# Fitting an antibody Fv to Staphylococcus ThiS

An arginine stood out at this site on the Staphylococcus sulfur carrier protein ThiS, next to a lysine in a loop flanked by glutamates. All structures here were computed, as was every verdict on whether binding rose, fell or held; nothing was measured.

Target sequence: MVNTKEVSLMNLNINGDAFEIDRLMTIAELIECLEIEGKRIAIELNGQVIKRSLWPTYTLSDNDQIEILEFVGGG

Starting Fv: VH: QVQLQETGGGLVQPGASMKLSCKASGFRISIYPIYWVRQRPGQGLEWVAWINSSRDGTDYNDKVKGRATITRDTSSNTAYLQMSSLTSEDTAVYYCARYYKSKAYWGQGTTVTVSS VL: DIVLTQTPLTLPVSPGQRATISCRASQSLLFEGDNYLQWYQQKPGQPPKLLVYWATKLASGVPARFSGSGSGTDFTLTIHPVEPEDFATYFCQQDYTFRITFGGGTKLEIK

The two are predicted to dock like this:
């Protein structure tokens, strides 16, 4: 397998903080990578709430603006 | 390795203010809610304050509401608890915590003593 | 706020016996298949140590003599057999809401 220096970094803004990602990711993969409990959060991407059913297939793009919001009251 | 370290405790006079720090390492404080919990001598644990991962969400125990402020500084990866008008009822060990799947990552605690 | 009521307040037992500690929540702690109820052990001068999370799951490194059970509003921590190092105070804790709360504690004492 050739995993070369040709892999582009992807820059995300998550809750106002800068993150660099070294591979293509879906929203679901980002949540797992960051070790966030997915049952009690909402995701807003570029000003739009993204339904939970879409998270496994929604691919992140460079410079995406992401807000991760925890639910009050357990859901 | 997820770690939290509380500082800023000590002996204070009644009516004074305090500011406690919770330095995080192994994770970015910007993406997790942070909790402050305290334990008075010989007593159980008591939640004090919470700050959401979002910039706008905070909440406080009624016993401290109006005199407590929880904040965070993402550049230093540190959360803060500031309290004013301290009384002997505020004497406690103060912990900060982060949760993942209901498992808390606790700091070692910092002791605040409000002398009469 | 969710109130957690522990019974008993003090539980005298002898080593080798079974200890059973109860925690009742003022509302259900069940959300999407998981009960948001934890059990902690605390010894004097030490921070709390997690024993059980999500009502029944043993935390890493916790001996199998500890077990949690229950669902909804009624939860139990069982220690069997009680060992000398288990004499301590035990708390239940809920994180169903961000306004987390703790039970009042049960002191397990040598009989």
């Amino acid at each position: 397998m050739v995993n070369t220096k040709e892999v582009s970094l992807m820059n995300l803004n998550i809750n106002g903080d800068a993150f660099e990602i070294d591979r293509l990711m879906t929203i679901a993969e980002l949540i797992e990578c960051l070790e966030i409990e997915g049952k009690r959060i909402a995701i807003e991407l570029n000003g739009q709430v993204i339904k939970r059913s879409l998270w496994p297939t929604y691919t992140l793009s460079d410079n995406d603006q992401i807000e991760i919001l925890e639910f009050v009251g357990g859901g | 390795q997820v770690q939290l370290q509380e500082t800023g405790g000590g002996l204070v006079q009644p009516g004074a203010s305090m500011k406690l720090s919770c330095k995080a390492s192994g994770f970015r404080i910007s993406i997790y809610p942070i909790y402050w919990v305290r334990q008075r001598p010989g007593q159980g644990l008591e939640w004090v304050a919470w700050i959401n991962s979002s910039r706008d969400g905070t909440d406080y125990n009624d016993k401290v509401k109006g005199r407590a402020t929880i904040t965070r500084d993402t550049s230093s990866n540190t959360a803060y608890l500031q309290m004013s008008s301290l009384t002997s009822e505020d004497t406690a060990v103060y912990y900060c915590a982060r949760y993942y799947k209901s498992k808390a990552y606790w700091g070692q605690g910092t002791t605040v003593t409000v002398s009469s | 706020d969710i109130v957690l009521t522990q019974t008993p307040l003090t539980l005298p037992v002898s080593p080798g016996q079974r200890a059973t500690i109860s925690c009742r929540a003022s509302q259900s702690l069940l959300f999407e298949g998981d009960n948001y109820l934890q059990w902690y052990q605390q010894k004097p001068g030490q921070p709390p140590k997690l024993l059980v999370y999500w009502a029944t799951k043993l935390a890493s490194g916790v001996p199998a003599r500890f077990s949690g059970s229950g669902s909804g509003t009624d939860f139990t921590l069982t220690i069997h057999p009680v060992e000398p190092e288990d004499f301590a105070t035990y708390f239940c804790q809920q994180d169903y809401t961000f306004r987390i709360t703790f039970g009042g504690g049960t002191k397990l004492e040598i009989k």

Numbering is sequential along each chain. That arginine, target R40, began in a salt bridge with light-chain D95, while the heavy chain reached target D17, I36 and E67. Each variant was built on the best design so far, the incumbent, and compared with it.

## Light-chain E32M

Computed binding went down with light-chain E32M. The glutamate, in CDR-L1, had rested against target K39 and hydrogen-bonded to it through its own backbone. The variant could not be placed reliably on the target, so its contacts were unknown. Methionine keeps the backbone but loses the charge, which may matter beside a lysine.

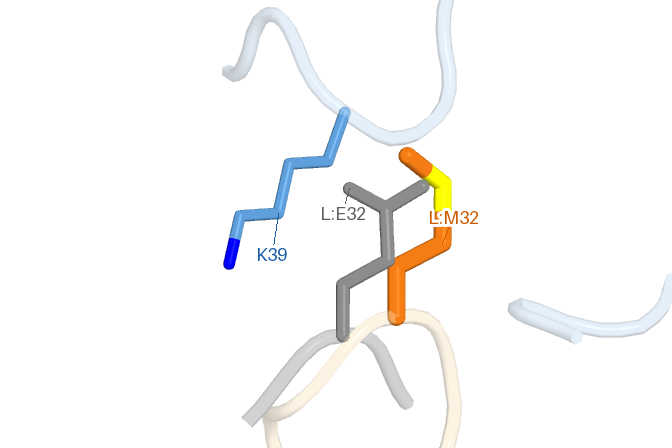
Light-chain E32M near target K39, with the old side chain gray, the new one orange and target residues blue. In every panel, a dashed line is a polar contact in that particular model; the description keeps to bonds found in a majority of the models.

## Heavy-chain R28F and R55L

Heavy-chain R28F and R55L made the Fv far less likely to bind, by the model. R28 in CDR-H1 had formed a salt bridge with target D17 and contacted A18 and F19; R55 in CDR-H2 had paired with target E67. No trustworthy complex emerged. Facing carboxylates with hydrophobic groups was plausibly costly, though neither substitution could be blamed separately.

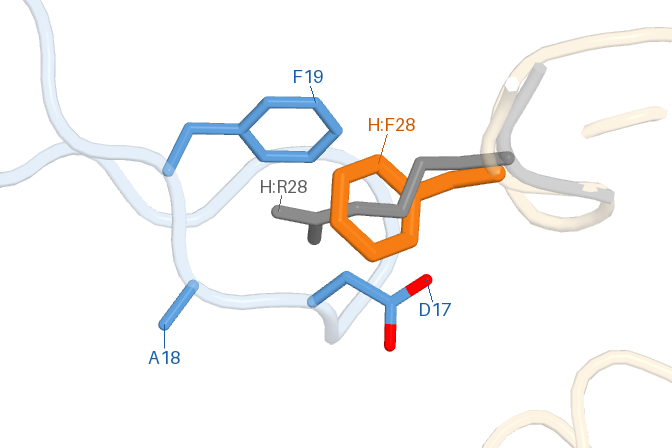
Heavy-chain R28F with target D17, A18 and F19.

## Heavy-chain Y100G and light-chain Y96T

With heavy-chain Y100G and light-chain Y96T, computed binding went up, and this variant became the incumbent. In CDR-H3, Y100 had leaned on target E35 and I36, whereas glycine only grazed E35. In CDR-L3, threonine lacked the tyrosine's backbone hydrogen bonds to target R40 and G74.

New contacts appeared nearby: heavy-chain K101 bonded backbone to backbone with target E35, and light-chain E32 formed a salt bridge with target R52. Removing bulk may have let the loops settle differently.

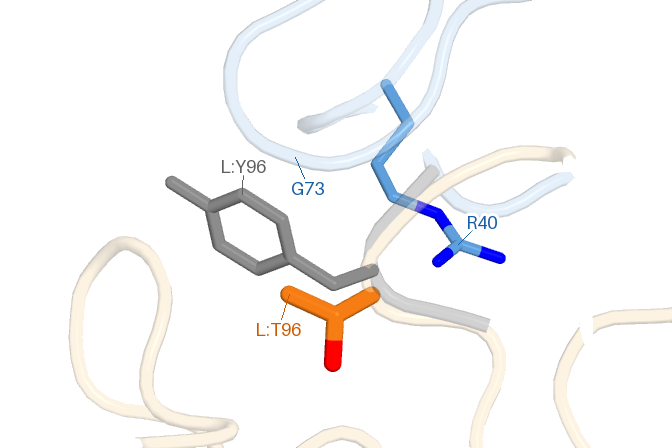
Light-chain Y96T with target R40 and G73.

## Light-chain E32Q and Y36F

Light-chain E32Q together with Y36F lowered computed binding. Glutamine kept the backbone bond to target K39 but lost the salt bridge to R52. Phenylalanine, also in CDR-L1, still lay against target R40, but had no hydroxyl to bond with E37. Both substitutions preserved shape while removing a polar interaction, and either could have caused the drop.

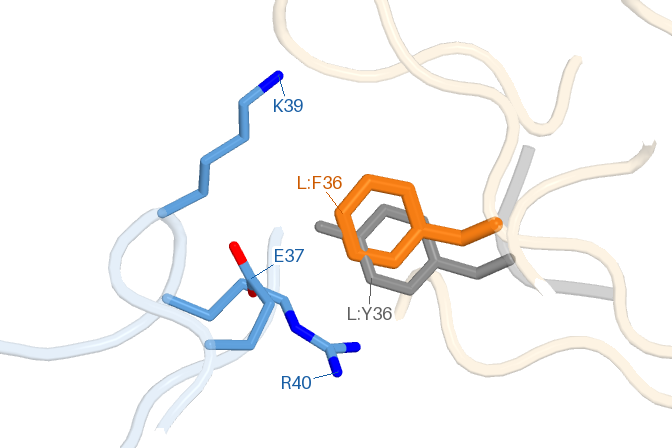
Light-chain Y36F with target E37, K39 and R40.

## Heavy-chain N52W and S54Q

Heavy-chain N52W and S54Q left computed binding about level, so the incumbent stayed. Tryptophan gave up the asparagine's hydrogen bond to the target E70 backbone and spread across I41, I68, L69 and E70. Glutamine exchanged the serine's bond to target E67 for contact with N15 and G16. Broader packing by CDR-H2 may simply have offset the lost bonds.

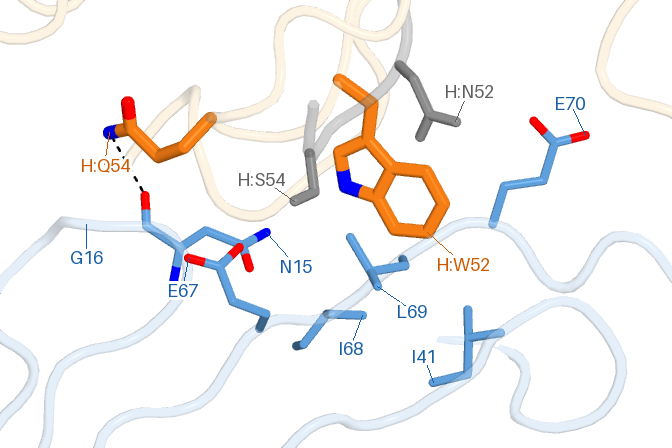
Heavy-chain N52W and S54Q with target N15, G16, I41 and E67 through E70.

## Heavy-chain W50I

The model found heavy-chain W50I about as likely to bind as the incumbent, and it was not retained. Neither tryptophan nor isoleucine at this CDR-H2 position made lasting contact with the target, consistent with the unchanged prediction.

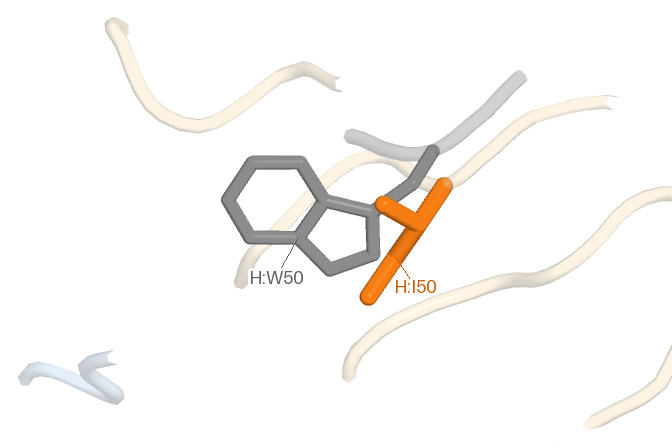
Heavy-chain W50I, with no target residue close enough to draw.

## Heavy-chain S30R and Y32D

Computed binding fell sharply under heavy-chain S30R and Y32D, both in CDR-H1. Arginine retained the backbone bond to target N15 but lost the serine's bond to D17. Tyrosine had bonded to the target L34 backbone and covered I36; aspartate merely brushed E35 and I36. A short acid probably suited neither the hydrophobic isoleucine nor the like-charged glutamate, although the arginine may have contributed.

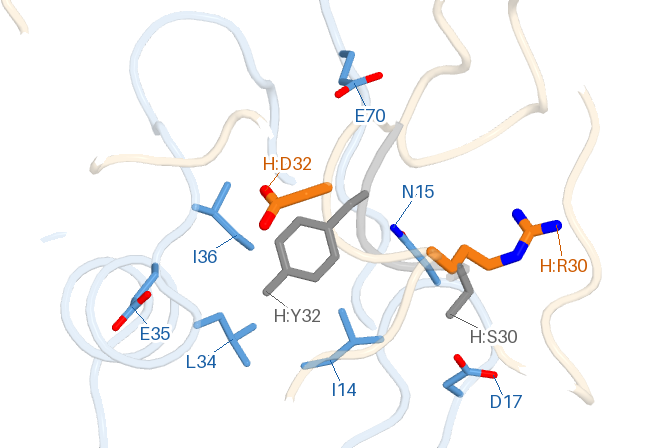
Heavy-chain S30R and Y32D with target I14, N15, D17, L34, E35, I36 and E70.

## Light-chain F31S

Light-chain F31S made little difference to computed binding and was set aside. The CDR-L1 phenylalanine had rested on target R40, while serine found no stable partner. Light-chain E32 also lost its bridge to target R52, and Y36 its bond to E37. The contacts did not explain this tolerance, but it cautioned against treating any one of them as essential.

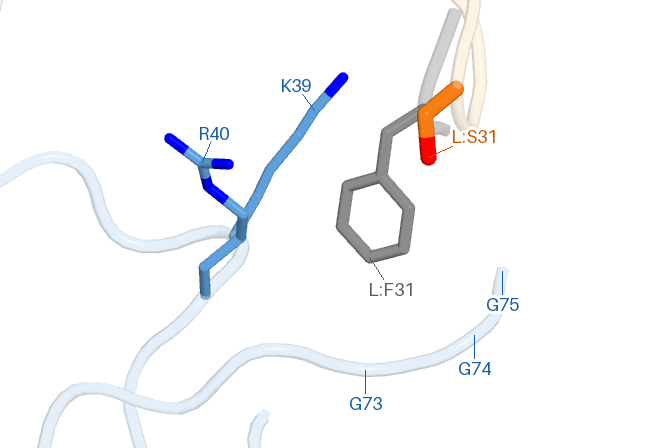
Light-chain F31S with target K39, R40 and G73 through G75.

## Light-chain E32Q and F98L

A variant carrying light-chain E32Q and F98L was less likely to bind, by the model. Glutamine again stayed with target K39 and lost R52. In CDR-L3, phenylalanine had spanned target E70, F71 and V72, but leucine reached only V72, and light-chain D95 lost its bridge to R40. Reduced coverage, the missing charge or both could have been responsible.

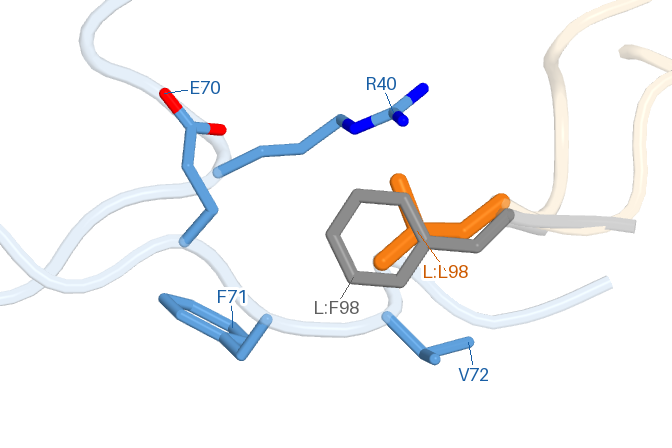
Light-chain F98L with target R40, E70, F71 and V72.

## Heavy-chain S30D and Y32W

Heavy-chain S30D with Y32W sent computed binding far down. The serine had bonded to target N15 and D17, and the tyrosine had engaged L34 and I36; the variant's placement was too uncertain to read. Aspartate might have repelled D17, and tryptophan lacks the tyrosine's hydroxyl. As these positions again changed together, their effects remained entangled.

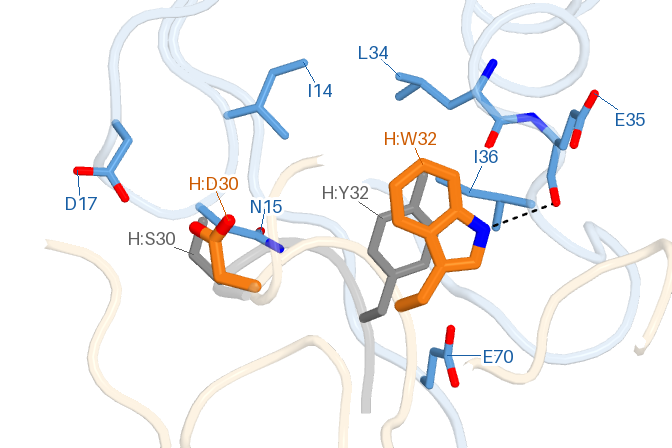
Heavy-chain S30D and Y32W with target I14, N15, D17, L34, E35, I36 and E70.

## Heavy-chain R28H and light-chain T96Q

Computed binding held steady with heavy-chain R28H and light-chain T96Q, and the incumbent remained. Histidine replaced the salt bridge to target D17 with a hydrogen bond and still touched F19. Glutamine made a backbone bond to target R40 that threonine had lacked. A polar partner may have been enough for D17, unless the light-chain change masked a loss.

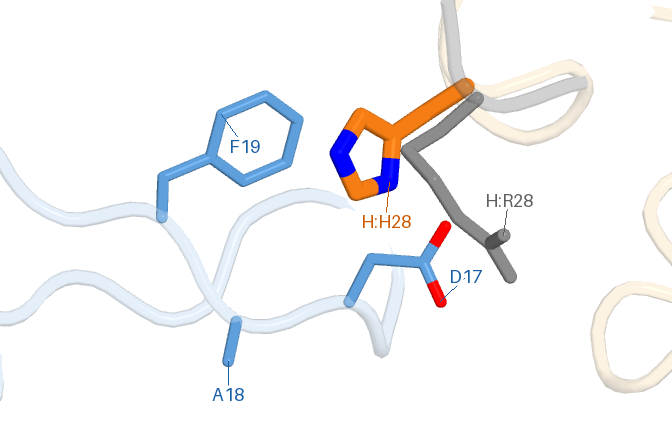
Heavy-chain R28H with target D17, A18 and F19.

## Heavy-chain G100L and light-chain F31H

Combining heavy-chain G100L and light-chain F31H caused a large drop in computed binding. Glycine had skimmed target E35 and phenylalanine had touched R40; neither replacement held a contact. Heavy-chain K101 lost its salt bridge to target E32 and its backbone bond to E35. Since serine had been tolerated at light-chain 31, renewed bulk in CDR-H3 was the likelier cause, though histidine was never tested alone.

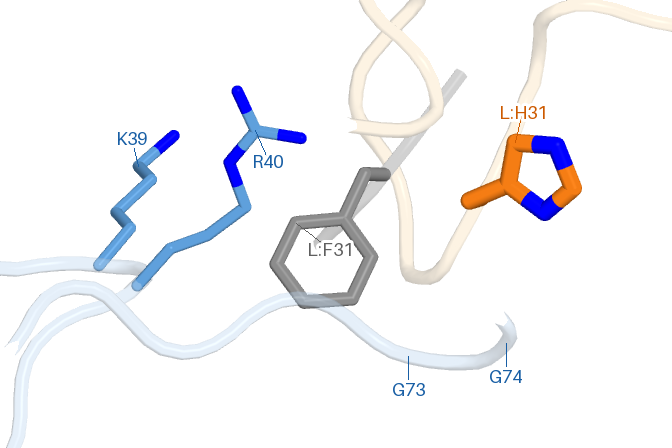
Light-chain F31H with target K39, R40, G73 and G74.

## Light-chain T96I

Light-chain T96I neither raised nor lowered computed binding appreciably and was not kept. Isoleucine, unlike threonine, made a backbone hydrogen bond to target R40. Because this substitution stood alone, it suggested that restoring the bond offered little net benefit.

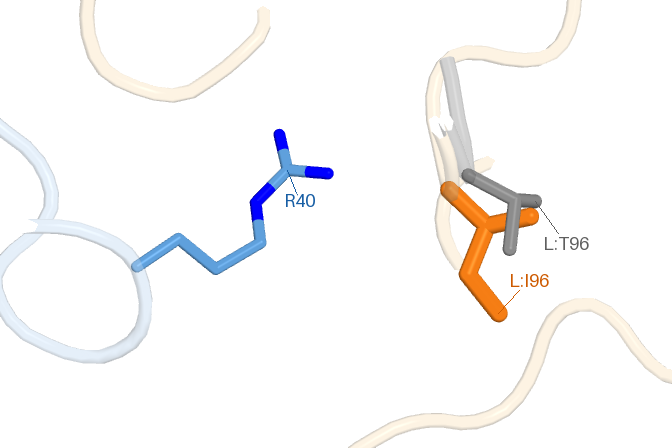
Light-chain T96I with target R40.

## Heavy-chain N52S and Y99F

Heavy-chain N52S and Y99F raised computed binding, giving a new incumbent. Serine abandoned the asparagine's bond to the target E70 backbone and scarcely met that residue. Its neighbour, heavy-chain S53, gained hydrogen bonds to target N15 and E70, perhaps because CDR-H2 could sit differently. Position 99 in CDR-H3 had no persistent target contact either way, so any contribution from it was probably indirect.

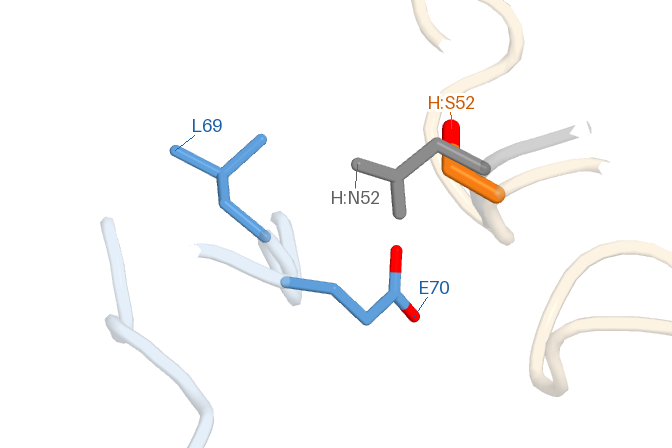
Heavy-chain N52S with target L69 and E70.

## Heavy-chain P33H and light-chain T96Y

By the model, heavy-chain P33H and light-chain T96Y made binding less likely. Histidine in CDR-H1 added a hydrogen bond to target E70, which proline had only rested against, and tyrosine restored the backbone bond to R40. However, heavy-chain S53 lost bonds to target N15, I68 and E70. The histidine may have displaced that serine, or the returning tyrosine may have undone an earlier gain.

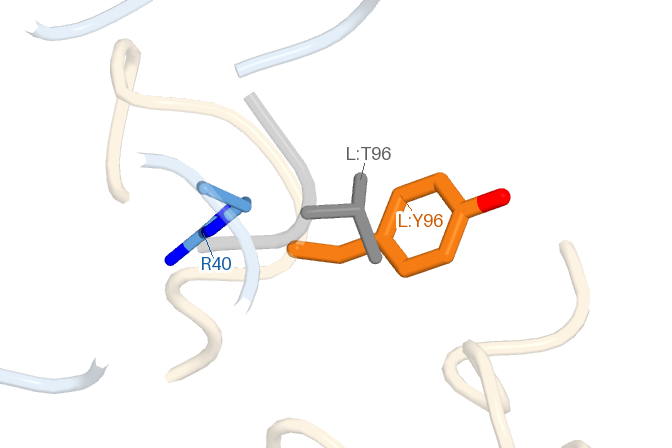
Light-chain T96Y with target R40.

## Heavy-chain S53R and K101R

There was no real shift in computed binding with heavy-chain S53R and K101R, so neither was carried forward. R53 formed a salt bridge with target E70 and lay along I68 and L69, sacrificing the serine's bonds to N15 and I68. R101 kept the lysine's contact with target E37 but not its backbone bond to E35. Gains and losses apparently balanced.

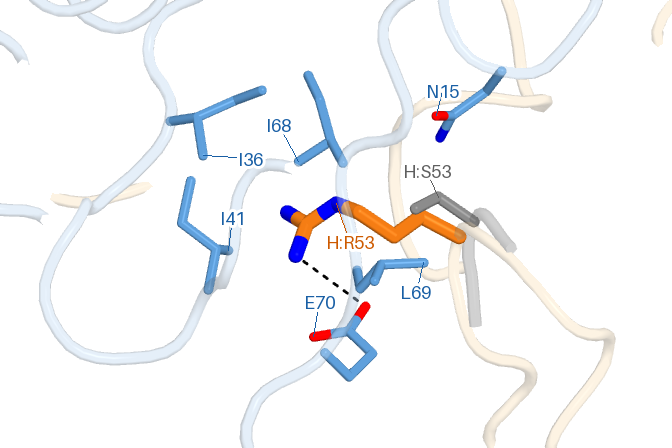
Heavy-chain S53R with target N15, I36, I41, I68, L69 and E70.

## Heavy-chain W50I with S52 and F99 present

Heavy-chain W50I, tested on the newer incumbent, increased computed binding and was kept. Tryptophan had only glanced off target E70, whereas isoleucine settled against V72, a good hydrophobic match. Heavy-chain S52 also reached V72, S54 bonded to target E67, and R55 gained a salt bridge to E44. The same substitution had been neutral earlier, so its value evidently depended on N52S, Y99F or both.

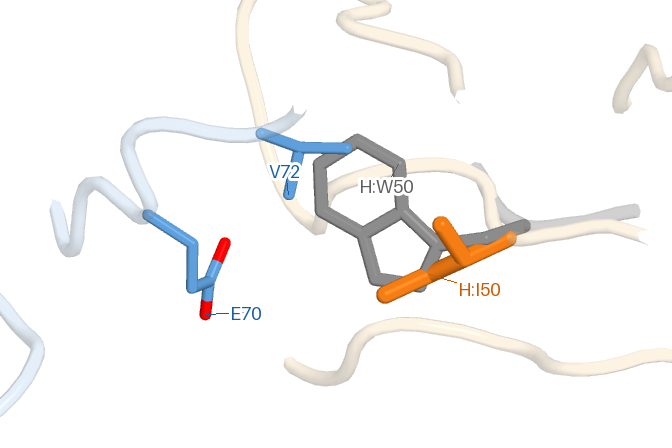
Heavy-chain W50I with target E70 and V72.

## Light-chain D95W and F98L

Computed binding declined with light-chain D95W and F98L. Tryptophan kept the backbone bond to target R40 and touched E37, but could not replace the aspartate's salt bridge. Leucine again reached only target V72, where phenylalanine had also covered R40, E70 and F71. Both substitutions loosened contact with R40, a plausible reason for the decline.

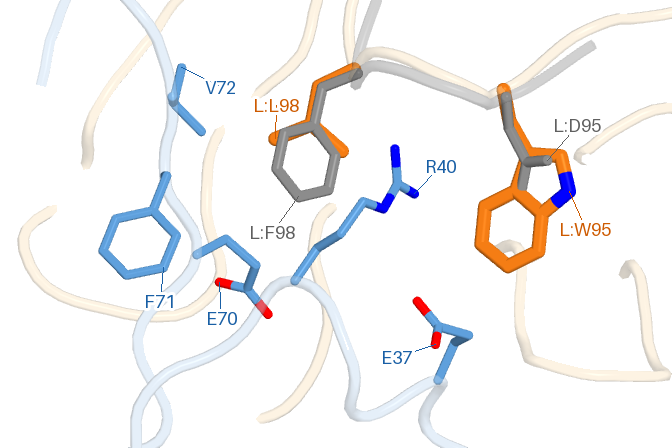
Light-chain D95W and F98L with target E37, R40, E70, F71 and V72.

## The resulting design

The best design carried heavy-chain W50I, N52S, Y99F and Y100G with light-chain Y96T. By the model, it was far more likely to bind than the starting Fv, and its interface was predicted with confidence.

Final Fv: VH: QVQLQETGGGLVQPGASMKLSCKASGFRISIYPIYWVRQRPGQGLEWVAIISSSRDGTDYNDKVKGRATITRDTSSNTAYLQMSSLTSEDTAVYYCARFGKSKAYWGQGTTVTVSS VL: DIVLTQTPLTLPVSPGQRATISCRASQSLLFEGDNYLQWYQQKPGQPPKLLVYWATKLASGVPARFSGSGSGTDFTLTIHPVEPEDFATYFCQQDTTFRITFGGGTKLEIK

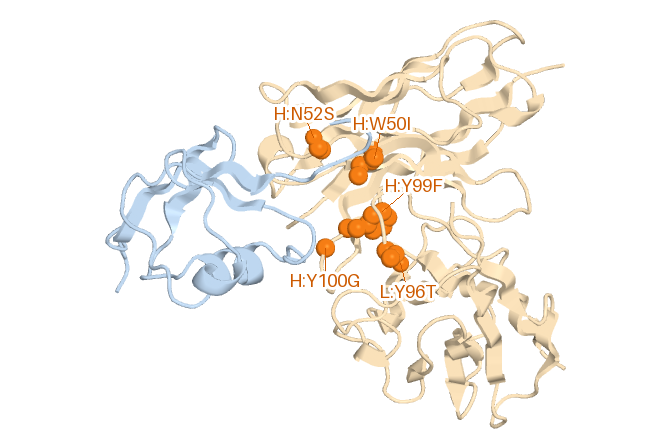
The whole final complex, with the target pale blue, the binder pale orange and side chains differing from the start as orange spheres.

## What ThiS wants from a binder

The predictions favored acids opposite the target's basic residues: light-chain E32 and D34 near K39, and D95 at R40. They favored basic or hydrogen-bonding partners for its acids: heavy-chain arginine, or possibly histidine, at 28 for D17, R55 for E44 and E67, and S30 and S53 around N15, D17 and E70.

Tyrosines at heavy-chain 32 and light-chain 36 combined packing with hydrogen bonds, while light-chain F98 covered target R40 and E70 through V72. Smaller residues at heavy-chain 50, 52 and 100 and light-chain 96 accompanied the predicted gains, with isoleucine at 50 meeting target V72 once its surroundings had changed.

The predictions argued against neutralizing light-chain E32, shrinking light-chain F98, making the heavy-chain arginines hydrophobic, putting acids at heavy-chain 30 or 32, and refilling heavy-chain 100. Most of those warnings came from paired substitutions, so they apply more firmly to the combinations than to individual residues.